The target is a carrier domain-containing protein from Bacillota.

Target sequence: MKELMEILEDLLPGIPLEGRTDLVESGDLDSMTILNLISDISDEFDVEIPVSEVVPENFQSPEAIMALIEKLQ

Starting binder, a nanobody numbered sequentially along its chain: QVQLQESGGGLVQAGGSLRLSCAASGSVSGFAVAGWYRQAPGKEREQVAGIFFGGSTIYADSVKGRFTISRDNDTVYLQMNSLKPEDTAVYYCAAAFPDPRSPYRKSGYWGQGTQVTVSS

In silico complex, binder last:
């Protein structure tokens, strides 16, 4: 979780992350930012995110993103 | 390598419609996520619409109900209705595709942009 929060803070500077459940729906986490996030996650956690997992609900909150990472580890 | 090319931009009167197309060329197996962005002079580029592999879509509040993003294989469309002068911008398509040489990574691409001008 700590490593994920550092990645998100770097990609979304100045955007509050705590308690958010709408990162994709709000537009904060846009299509190309999701691409950068996937790359950073793959490098940091040594996981492979399949295209089928690239759906809005997996990226709406830091908790949802972490759950996706844990599922793929 | 993948190249994205936009088409369908132009000059239109307020209240009019345009349909933008974004075609991918090269060896591709389908995008993971794609979107349309716009940049007006003196402003930051913003995403107006996005589409995911499974067909889920998102829209900026400023275009909800007027713009519709869609796909047909690797071609991405933006239907723009009820256009306003405030929609005047260069529109860019962007998409992330699986890398054909490294299926565990995705590569992002941008088009060159197409001008949309809405006159009052």
């Amino acid at each position: 979780m700590k490593e994920l929060m550092e990645i998100l803070e770097d990609l979304l500077p100045g955007i509050p992350l705590e308690g958010r459940t709408d990162l994709v729906e709000s537009g904060d986490l846009d299509s190309m930012t999701i691409l950068n996030l996937i790359s950073d996650i793959s490098d940091e956690f040594d996981v492979e995110i399949p295209v089928s997992e690239v759906v809005p609900e997996n990226f709406q909150s830091p908790e949802a993103i972490m759950a996706l990472i844990e599922k793929l580890q | 390598q993948v190249q994205l090319q936009e088409s369908g931009g132009g000059l239109v009167q307020a209240g009019g419609s345009l349909r933008l197309s974004c075609a991918a060329s090269g060896s591709v197996s389908g995008f993971a996520v794609a979107g349309w962005y716009r940049q007006a002079p003196g402003k930051e580029r913003e995403q107006v619409a996005g589409i995911f592999f499974g067909g889920s879509t998102i829209y900026a509040d400023s275009v909800k109900g007027r713009f519709t993003i869609s796909r047909d294989n690797d071609t991405v469309y933006l239907q723009m209705n009820s256009l306003k002068p405030e929609d005047t911008a260069v529109y860019y398509c962007a998409a992330a595709f699986p890398d054909p040489r490294s299926p565990y990574r995705k590569s992002g691409y941008w088009g060159q942009g197409t001008q949309v001008t809405v006159s009052s």

All structures and binding outcomes here are computer predictions, not measurements.

## Mutant 1: G35L and Y104H

The starting design is the first incumbent. Its Gly35, in CDR1, grazes target Ser31, and its Tyr104, in CDR3, rests against target Glu48. With G35L and Y104H, predicted affinity falls sharply. No reliable pose emerges, so there are no new contacts to read. Leucine may need more room than the glycine site offers, though the histidine could also contribute.

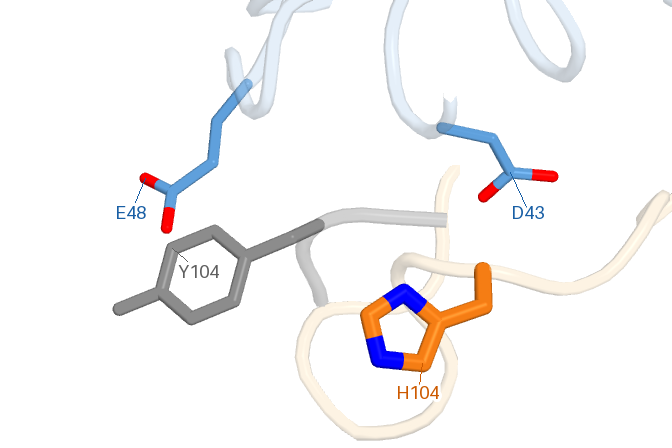
Y104H near target Asp43 and Glu48, with the mutant laid onto the earlier pose, the old side chain gray, the new one orange and target residues blue. Dashes in these pictures mark polar contacts in a single prediction; a bond that most other predictions lack is treated as absent in the text.

## Mutant 2: A94L and Y104W

A94L enlarges a CDR3 residue touching target Met32, and Y104W replaces the tyrosine beside target Glu48. Predicted affinity is about the same, and the incumbent stays.

Leu94 adds target Ser31. Trp104 meets target Leu35, Ile38, Val51 and Val54 and hydrogen bonds to the Ile49 backbone. However, binder Lys106 loses its own bond to that backbone, and binder Tyr37 loses side-chain contact with target Met32. Gains and losses may cancel.

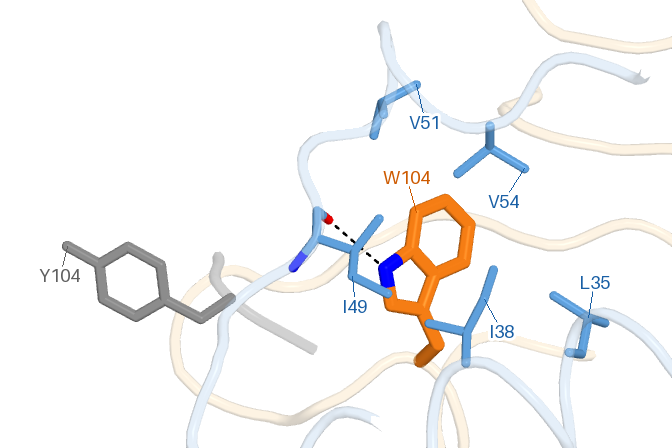
Y104W with target Leu35, Ile38, Ile49, Val51 and Val54, the old binder laid onto the new pose.

## Mutant 3: G35R and Y109F

G35R puts a long, positive side chain beside target Ser31. Y109F removes the hydroxyl from a CDR3 tyrosine that brushes target Met32. The modelled interaction gets much weaker, with no dependable pose. Crowding by arginine is a plausible cause, as glycine to arginine is by far the bigger change.

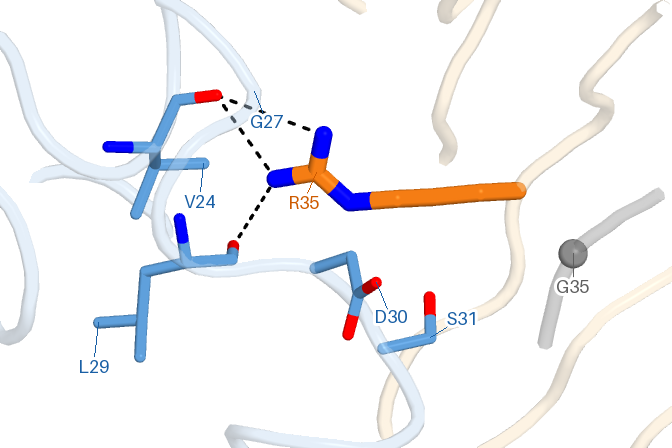
G35R with target Val24, Gly27, Leu29, Asp30 and Ser31.

## Mutant 4: F52I and Y109T

F52I alters a CDR2 ring lying against target Val24, Ile34, Val54, Val55 and Pro56, while Y109T shrinks the tyrosine at the edge of target Met32. Predicted affinity decreases steeply, and the binder cannot be placed with confidence. Isoleucine is hydrophobic too, but its smaller, branched shape probably cannot cover this patch as a flat ring does. The threonine's share is unknown.

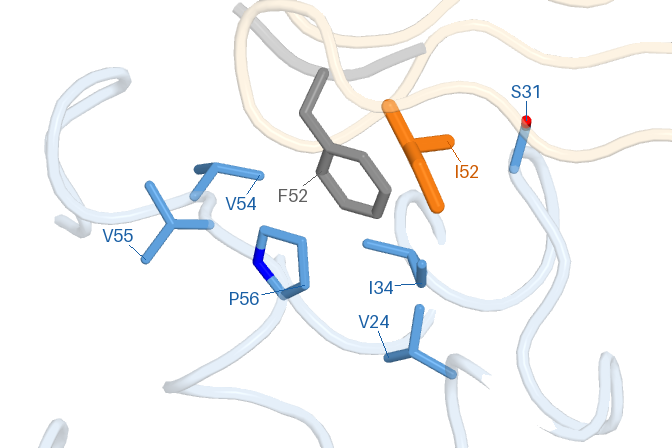
F52I with target Val24, Ser31, Ile34, Val54, Val55 and Pro56.

## Mutant 5: G35E and Y104S

G35E adds a negative charge next to target Ser31, and Y104S removes the ring that meets target Glu48. The result is a large fall in predicted affinity and no trustworthy pose. Mutants with hydrophobic, positive and negative residues at binder position 35 have now fared alike, suggesting a problem of space more than charge.

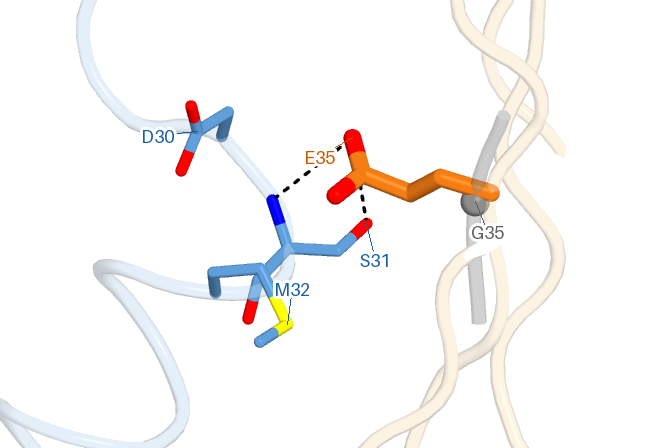
G35E with target Asp30, Ser31 and Met32.

## Mutant 6: V33I and Y104W

V33I lengthens a CDR1 residue touching target Ser31, and Y104W again replaces the tyrosine at target Glu48. Predicted affinity rises, and both edits enter the new incumbent.

Ile33 extends to target Ile34. Trp104 covers target Leu35, Ile38, Val51 and Val54 and takes over the Ile49 backbone bond from binder Lys106. Burying more hydrophobic surface probably helps. Since the same tryptophan brought no net gain in mutant 2, its partner edit appears to matter.

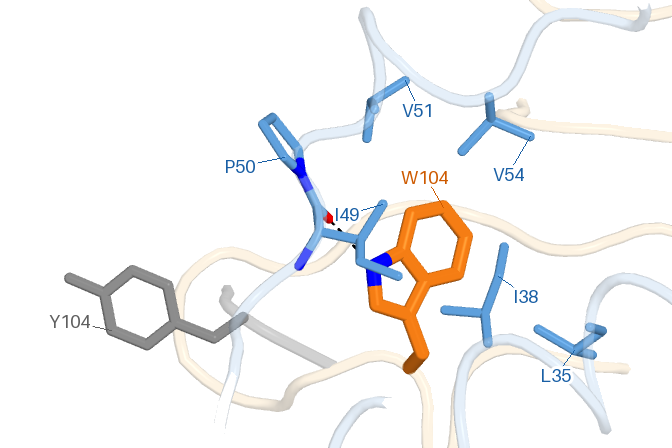
Y104W with target Leu35, Ile38, Ile49, Pro50, Val51 and Val54, the old binder laid onto the new pose.

## Mutant 7: I33S and G35N

Binder Ile33 contacts target Ser31 and Ile34, and binder Gly35 skims that same serine. I33S and G35N make both sites polar. The modelled interaction becomes far weaker, leaving no credible pose. Serine offers less hydrophobic surface and asparagine may crowd the glycine site, so either could be responsible.

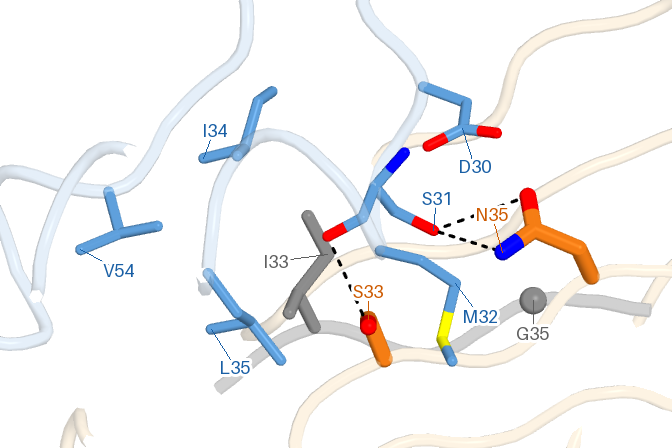
I33S and G35N with target Asp30, Ser31, Met32, Ile34, Leu35 and Val54.

## Mutant 8: I33T, W104V and S107L

I33T changes the isoleucine at target Ser31 and Ile34. W104V removes the large ring from the patch around target Leu35 and Val51, and S107L enlarges a CDR3 serine just touching that leucine. Predicted affinity decreases, so the incumbent holds.

Thr33 hydrogen bonds to target Ser31 but gives up Ile34. Val104 sits against target Ser42 and Glu48, and Leu107 adds little. Binder Lys106 meets target Leu35 and recovers the Ile49 bond, while binder Arg105 loses its salt bridge to target Asp43. The new contacts apparently do not repay these losses.

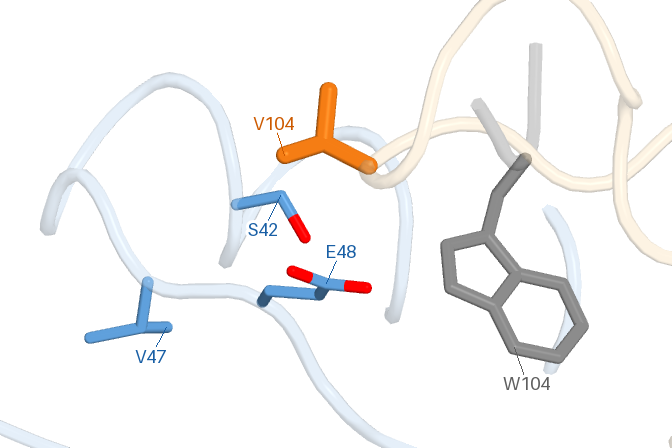
W104V with target Ser42, Val47 and Glu48, the old binder laid onto the new pose.

## Mutant 9: F52W and S107H

F52W enlarges the ring on the patch around target Ile34 and Pro56, and S107H replaces the serine near target Leu35. Predicted affinity falls, and neither edit is kept.

Trp52 retains the old contacts and adds target Phe59, but His107 makes no lasting contact and binder Ala32 leaves target Val51. The larger ring may shift the binder, though the contacts do not settle the cause.

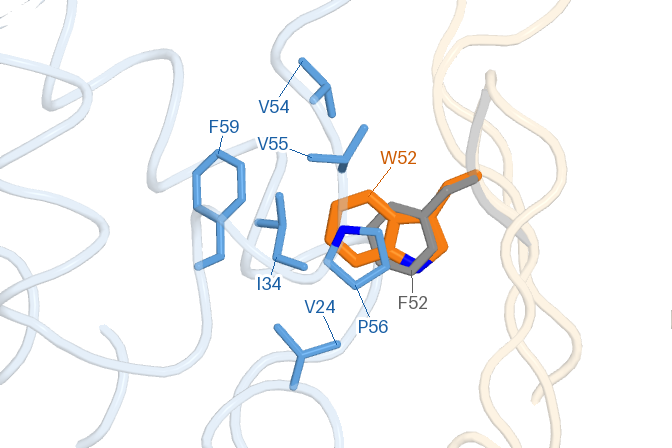
F52W with target Val24, Ile34, Val54, Val55, Pro56 and Phe59.

## Mutant 10: A96I and P98F

In CDR3, Ala96 touches target Leu35 and Pro98 touches target Val51. A96I and P98F add bulk to both. The modelled interaction gets weaker, leaving the incumbent in place.

Ile96 adds target Ser31 and Phe98 adds target Pro50. Other gains include a salt bridge from binder Lys64 to target Glu25. Yet binder Ala32, Ala94 and Trp104 lose target Val51, Met32 and Leu35, respectively. Extra bulk, or losing proline's rigidity, may disturb the existing fit.

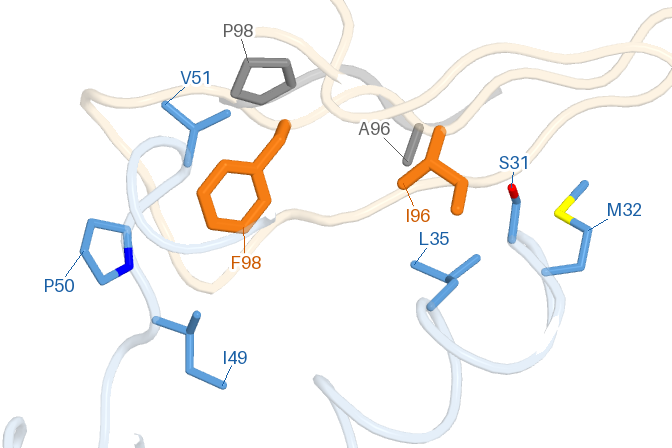
P98F and A96I with target Ser31, Met32, Leu35, Ile49, Pro50 and Val51.

## Mutant 11: G30D and F53Q

G30D charges a CDR1 position with no regular target contact, and F53Q replaces a CDR2 ring lying against target Val51. Predicted affinity increases, making this mutant the incumbent.

Binder Asp30 stays clear of the target, Gln53 only brushes target Val51, and binder Arg105 gains a hydrogen bond to target Ser39. The edited residues' own contacts do not explain the gain, which may be indirect.

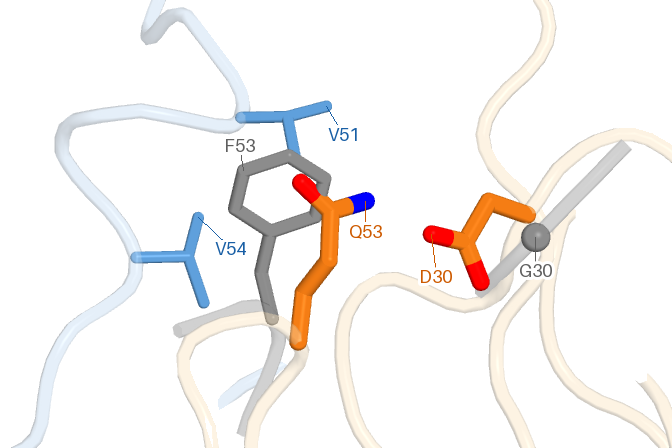
F53Q and G30D with target Val51 and Val54.

## Mutant 12: F52I and G108Y

F52I again removes the ring from target Ile34, Val54, Val55 and Pro56. G108Y puts a ring on a CDR3 glycine that grazes target Met32 and Leu35. Predicted affinity falls heavily, and no convincing pose is found. This repeats mutant 4 with a different partner edit, strengthening the case for phenylalanine at binder position 52, although Tyr108 might also clash.

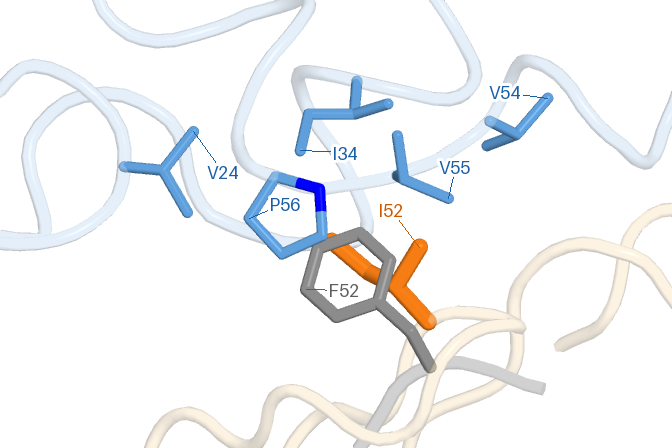
F52I with target Val24, Ile34, Val54, Val55 and Pro56.

## Mutant 13: I58F and Y109M

I58F enlarges a CDR2 residue against target Val24, and Y109M replaces the tyrosine bordering target Met32. The modelled interaction is much weaker, and the incumbent remains.

Both new residues touch what their predecessors did, and binder Ala34 even gains a backbone hydrogen bond to target Ser31. The contacts leave this loss unexplained.

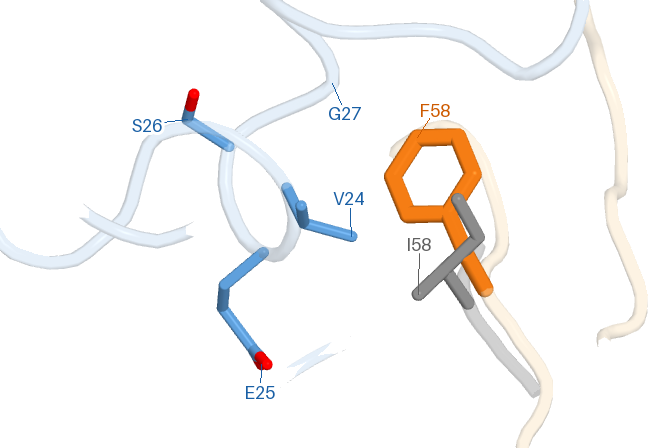
I58F with target Val24, Glu25, Ser26 and Gly27.

## Mutant 14: A96G and K106Y

A96G removes a methyl group touching target Leu35. K106Y replaces a CDR3 lysine that now has no consistent target contact. The modelled interaction gets stronger, and both edits carry forward.

Tyr106 lies against target Leu35, Ile38 and Val51 and hydrogen bonds to the backbones of Ile49 and Val51. Binder Trp104 trades target Leu35 and Ile38 for Glu48, binder Ile33 gains target Leu35, and binder Pro98 loses target Val51. Tyrosine seems well suited here, offering a ring to hydrophobic side chains along with hydrogen bonding to the backbone. Gly96, now scarcely in contact, may make room.

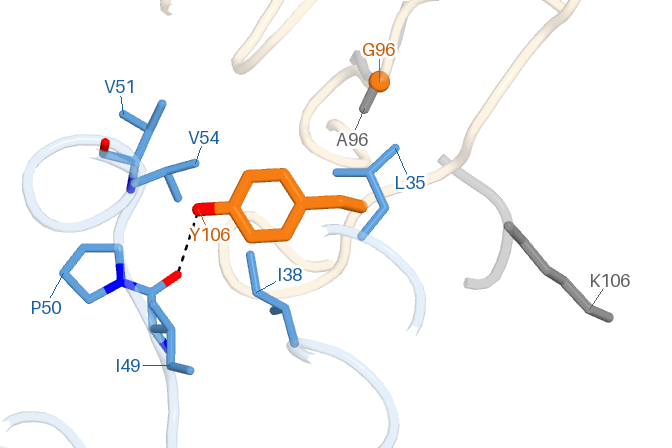
K106Y and A96G with target Leu35, Ile38, Ile49, Pro50, Val51 and Val54, the old binder laid onto the new pose.

## Mutant 15: A94Y and Y109K

Binder Ala94 rests against target Met32, which binder Tyr109 lightly touches. With A94Y and Y109K, predicted affinity decreases greatly, and the incumbent is unchanged.

Tyr94 spreads onto target Ser31 and Leu35, while Lys109 finds no stable partner. Binder Ile33 gains target Ile34 and Val54, but binder Tyr37 and Tyr106 lose their bonds to the target backbone at Ser31 and Ile49. Leucine was tolerated at position 94 in mutant 2, so tyrosine may be too large. Losing Tyr109 could also matter.

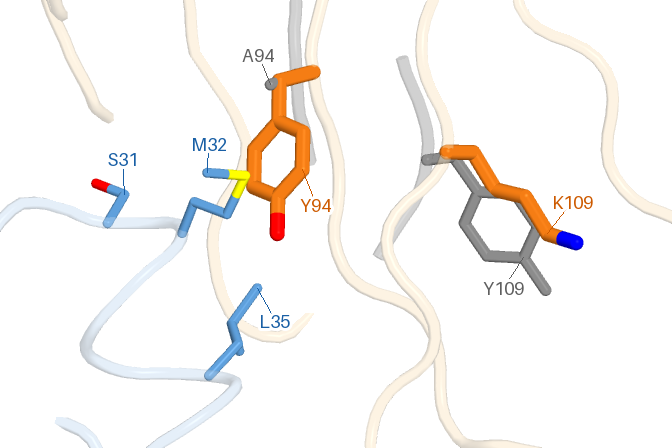
A94Y and Y109K with target Ser31, Met32 and Leu35.

## Mutant 16: A34G and R105H

A34G trims a CDR1 alanine close to target Ser31, and R105H replaces an arginine that, in this incumbent, only grazes target Asp43. Predicted affinity falls, so both edits are dropped.

Gly34 remains near target Ser31, His105 brushes target Ser39 and Asp43, and binder Ala32 and Ile33 gain hydrophobic contacts. None of this accounts for the fall. Perhaps mostly neutral histidine suits the acidic surface less well, or glycine loosens CDR1.

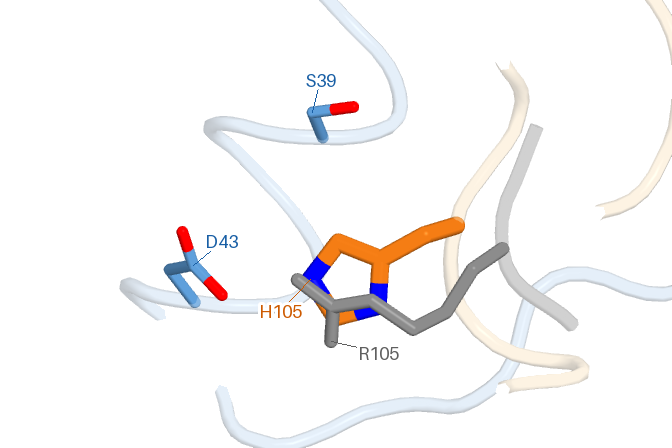
R105H with target Ser39 and Asp43.

## Mutant 17: G96S, W104G and Y106D

G96S adds a side chain near target Leu35, and W104G removes the ring at target Glu48. Y106D replaces the tyrosine that spans target Leu35, Ile38 and Val51 and bonds to the nearby backbone. There is a steep fall in predicted affinity, and the incumbent stands.

Ser96 meets target Leu35 and Gly104 hardly reaches target Glu48. Asp106 keeps only target Leu35, with no backbone bonds. A short, charged group is probably a poor substitute on this hydrophobic patch, although the other edits may add to the loss.

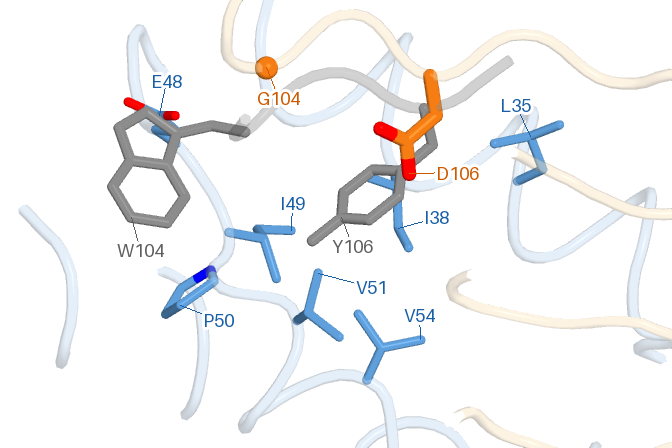
Y106D and W104G with target Leu35, Ile38, Glu48, Ile49, Pro50, Val51 and Val54.

## Mutant 18: I58V, P103G and W104K

I58V shortens the residue against target Val24, P103G replaces a CDR3 proline with no persistent target contact, and W104K exchanges the ring at target Glu48 for a positive charge. Predicted affinity rises, and all three edits join the incumbent.

Val58 and Gly103 only skim target Val24 and Glu48, respectively. Lys104 lies along target Ser42 and Glu48, bonds through its backbone to Ser42 and forms a salt bridge with Asp46. Binder Ala32 and Pro98 regain target Val51. With Tyr106 covering the hydrophobic patch, position 104 seems free to serve the acidic rim, perhaps helped by a more flexible loop.

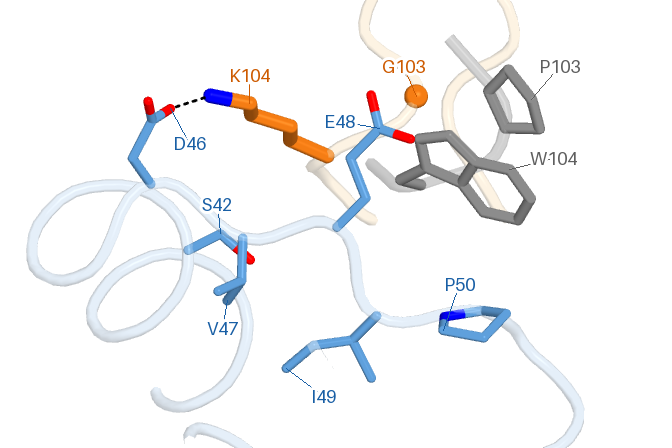
W104K and P103G with target Ser42, Asp46, Val47, Glu48, Ile49 and Pro50, the old binder laid onto the new pose.

## The final design

Mutant 18 is the best overall, with a confidently modelled interface and predicted affinity far above that of the start. It carries G30D, V33I, F53Q, I58V, A96G, P103G, Y104K and K106Y.

Final sequence: QVQLQESGGGLVQAGGSLRLSCAASGSVSDFAIAGWYRQAPGKEREQVAGIFQGGSTVYADSVKGRFTISRDNDTVYLQMNSLKPEDTAVYYCAAGFPDPRSGKRYSGYWGQGTQVTVSS

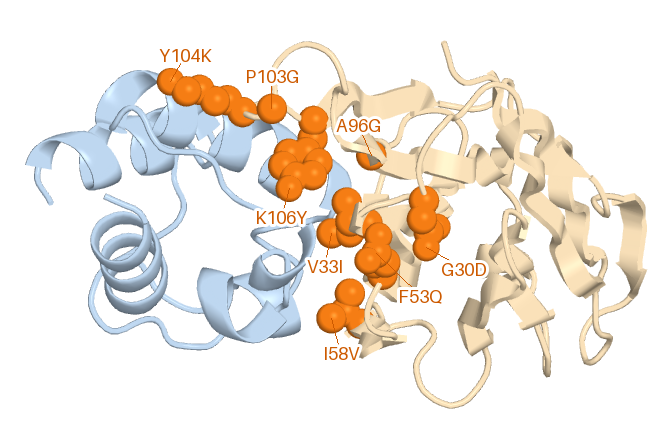
The whole final complex, with the target pale blue, the binder pale orange and side chains that differ from the start as orange spheres.

## What the predictions favor

Because edits always came in groups, these preferences are inferences. The predictions favor aromatic cover for the target's hydrophobic patches. Binder Phe52 lies over target Val24, Ile34, Val54, Val55 and Pro56. Binder Tyr106 covers target Leu35, Ile38, Val51 and Val54 and bonds to the Ile49 and Val51 backbones. Binder position 33 does best with hydrophobic isoleucine, reaching target Ile34 and Leu35.

Around target Asp30, Ser31 and Met32, the final design retains hydrogen bonds from the binder's Ala34 backbone and framework Tyr37 and Gln47, with binder Ala94 and Trp110 against the methionine. On the acidic rim, long positive side chains are favored, with binder Lys104 and Arg105 pairing with target Asp46 and Asp43.

The predictions argue against any side chain at binder position 35, added bulk at 96, a large ring at 58 or 94, and replacing Phe52 or Tyr106. Tyr109 is also best left alone: it makes little contact, yet every mutant that changes it has much lower predicted affinity. New contacts that displace existing ones often bring no predicted benefit.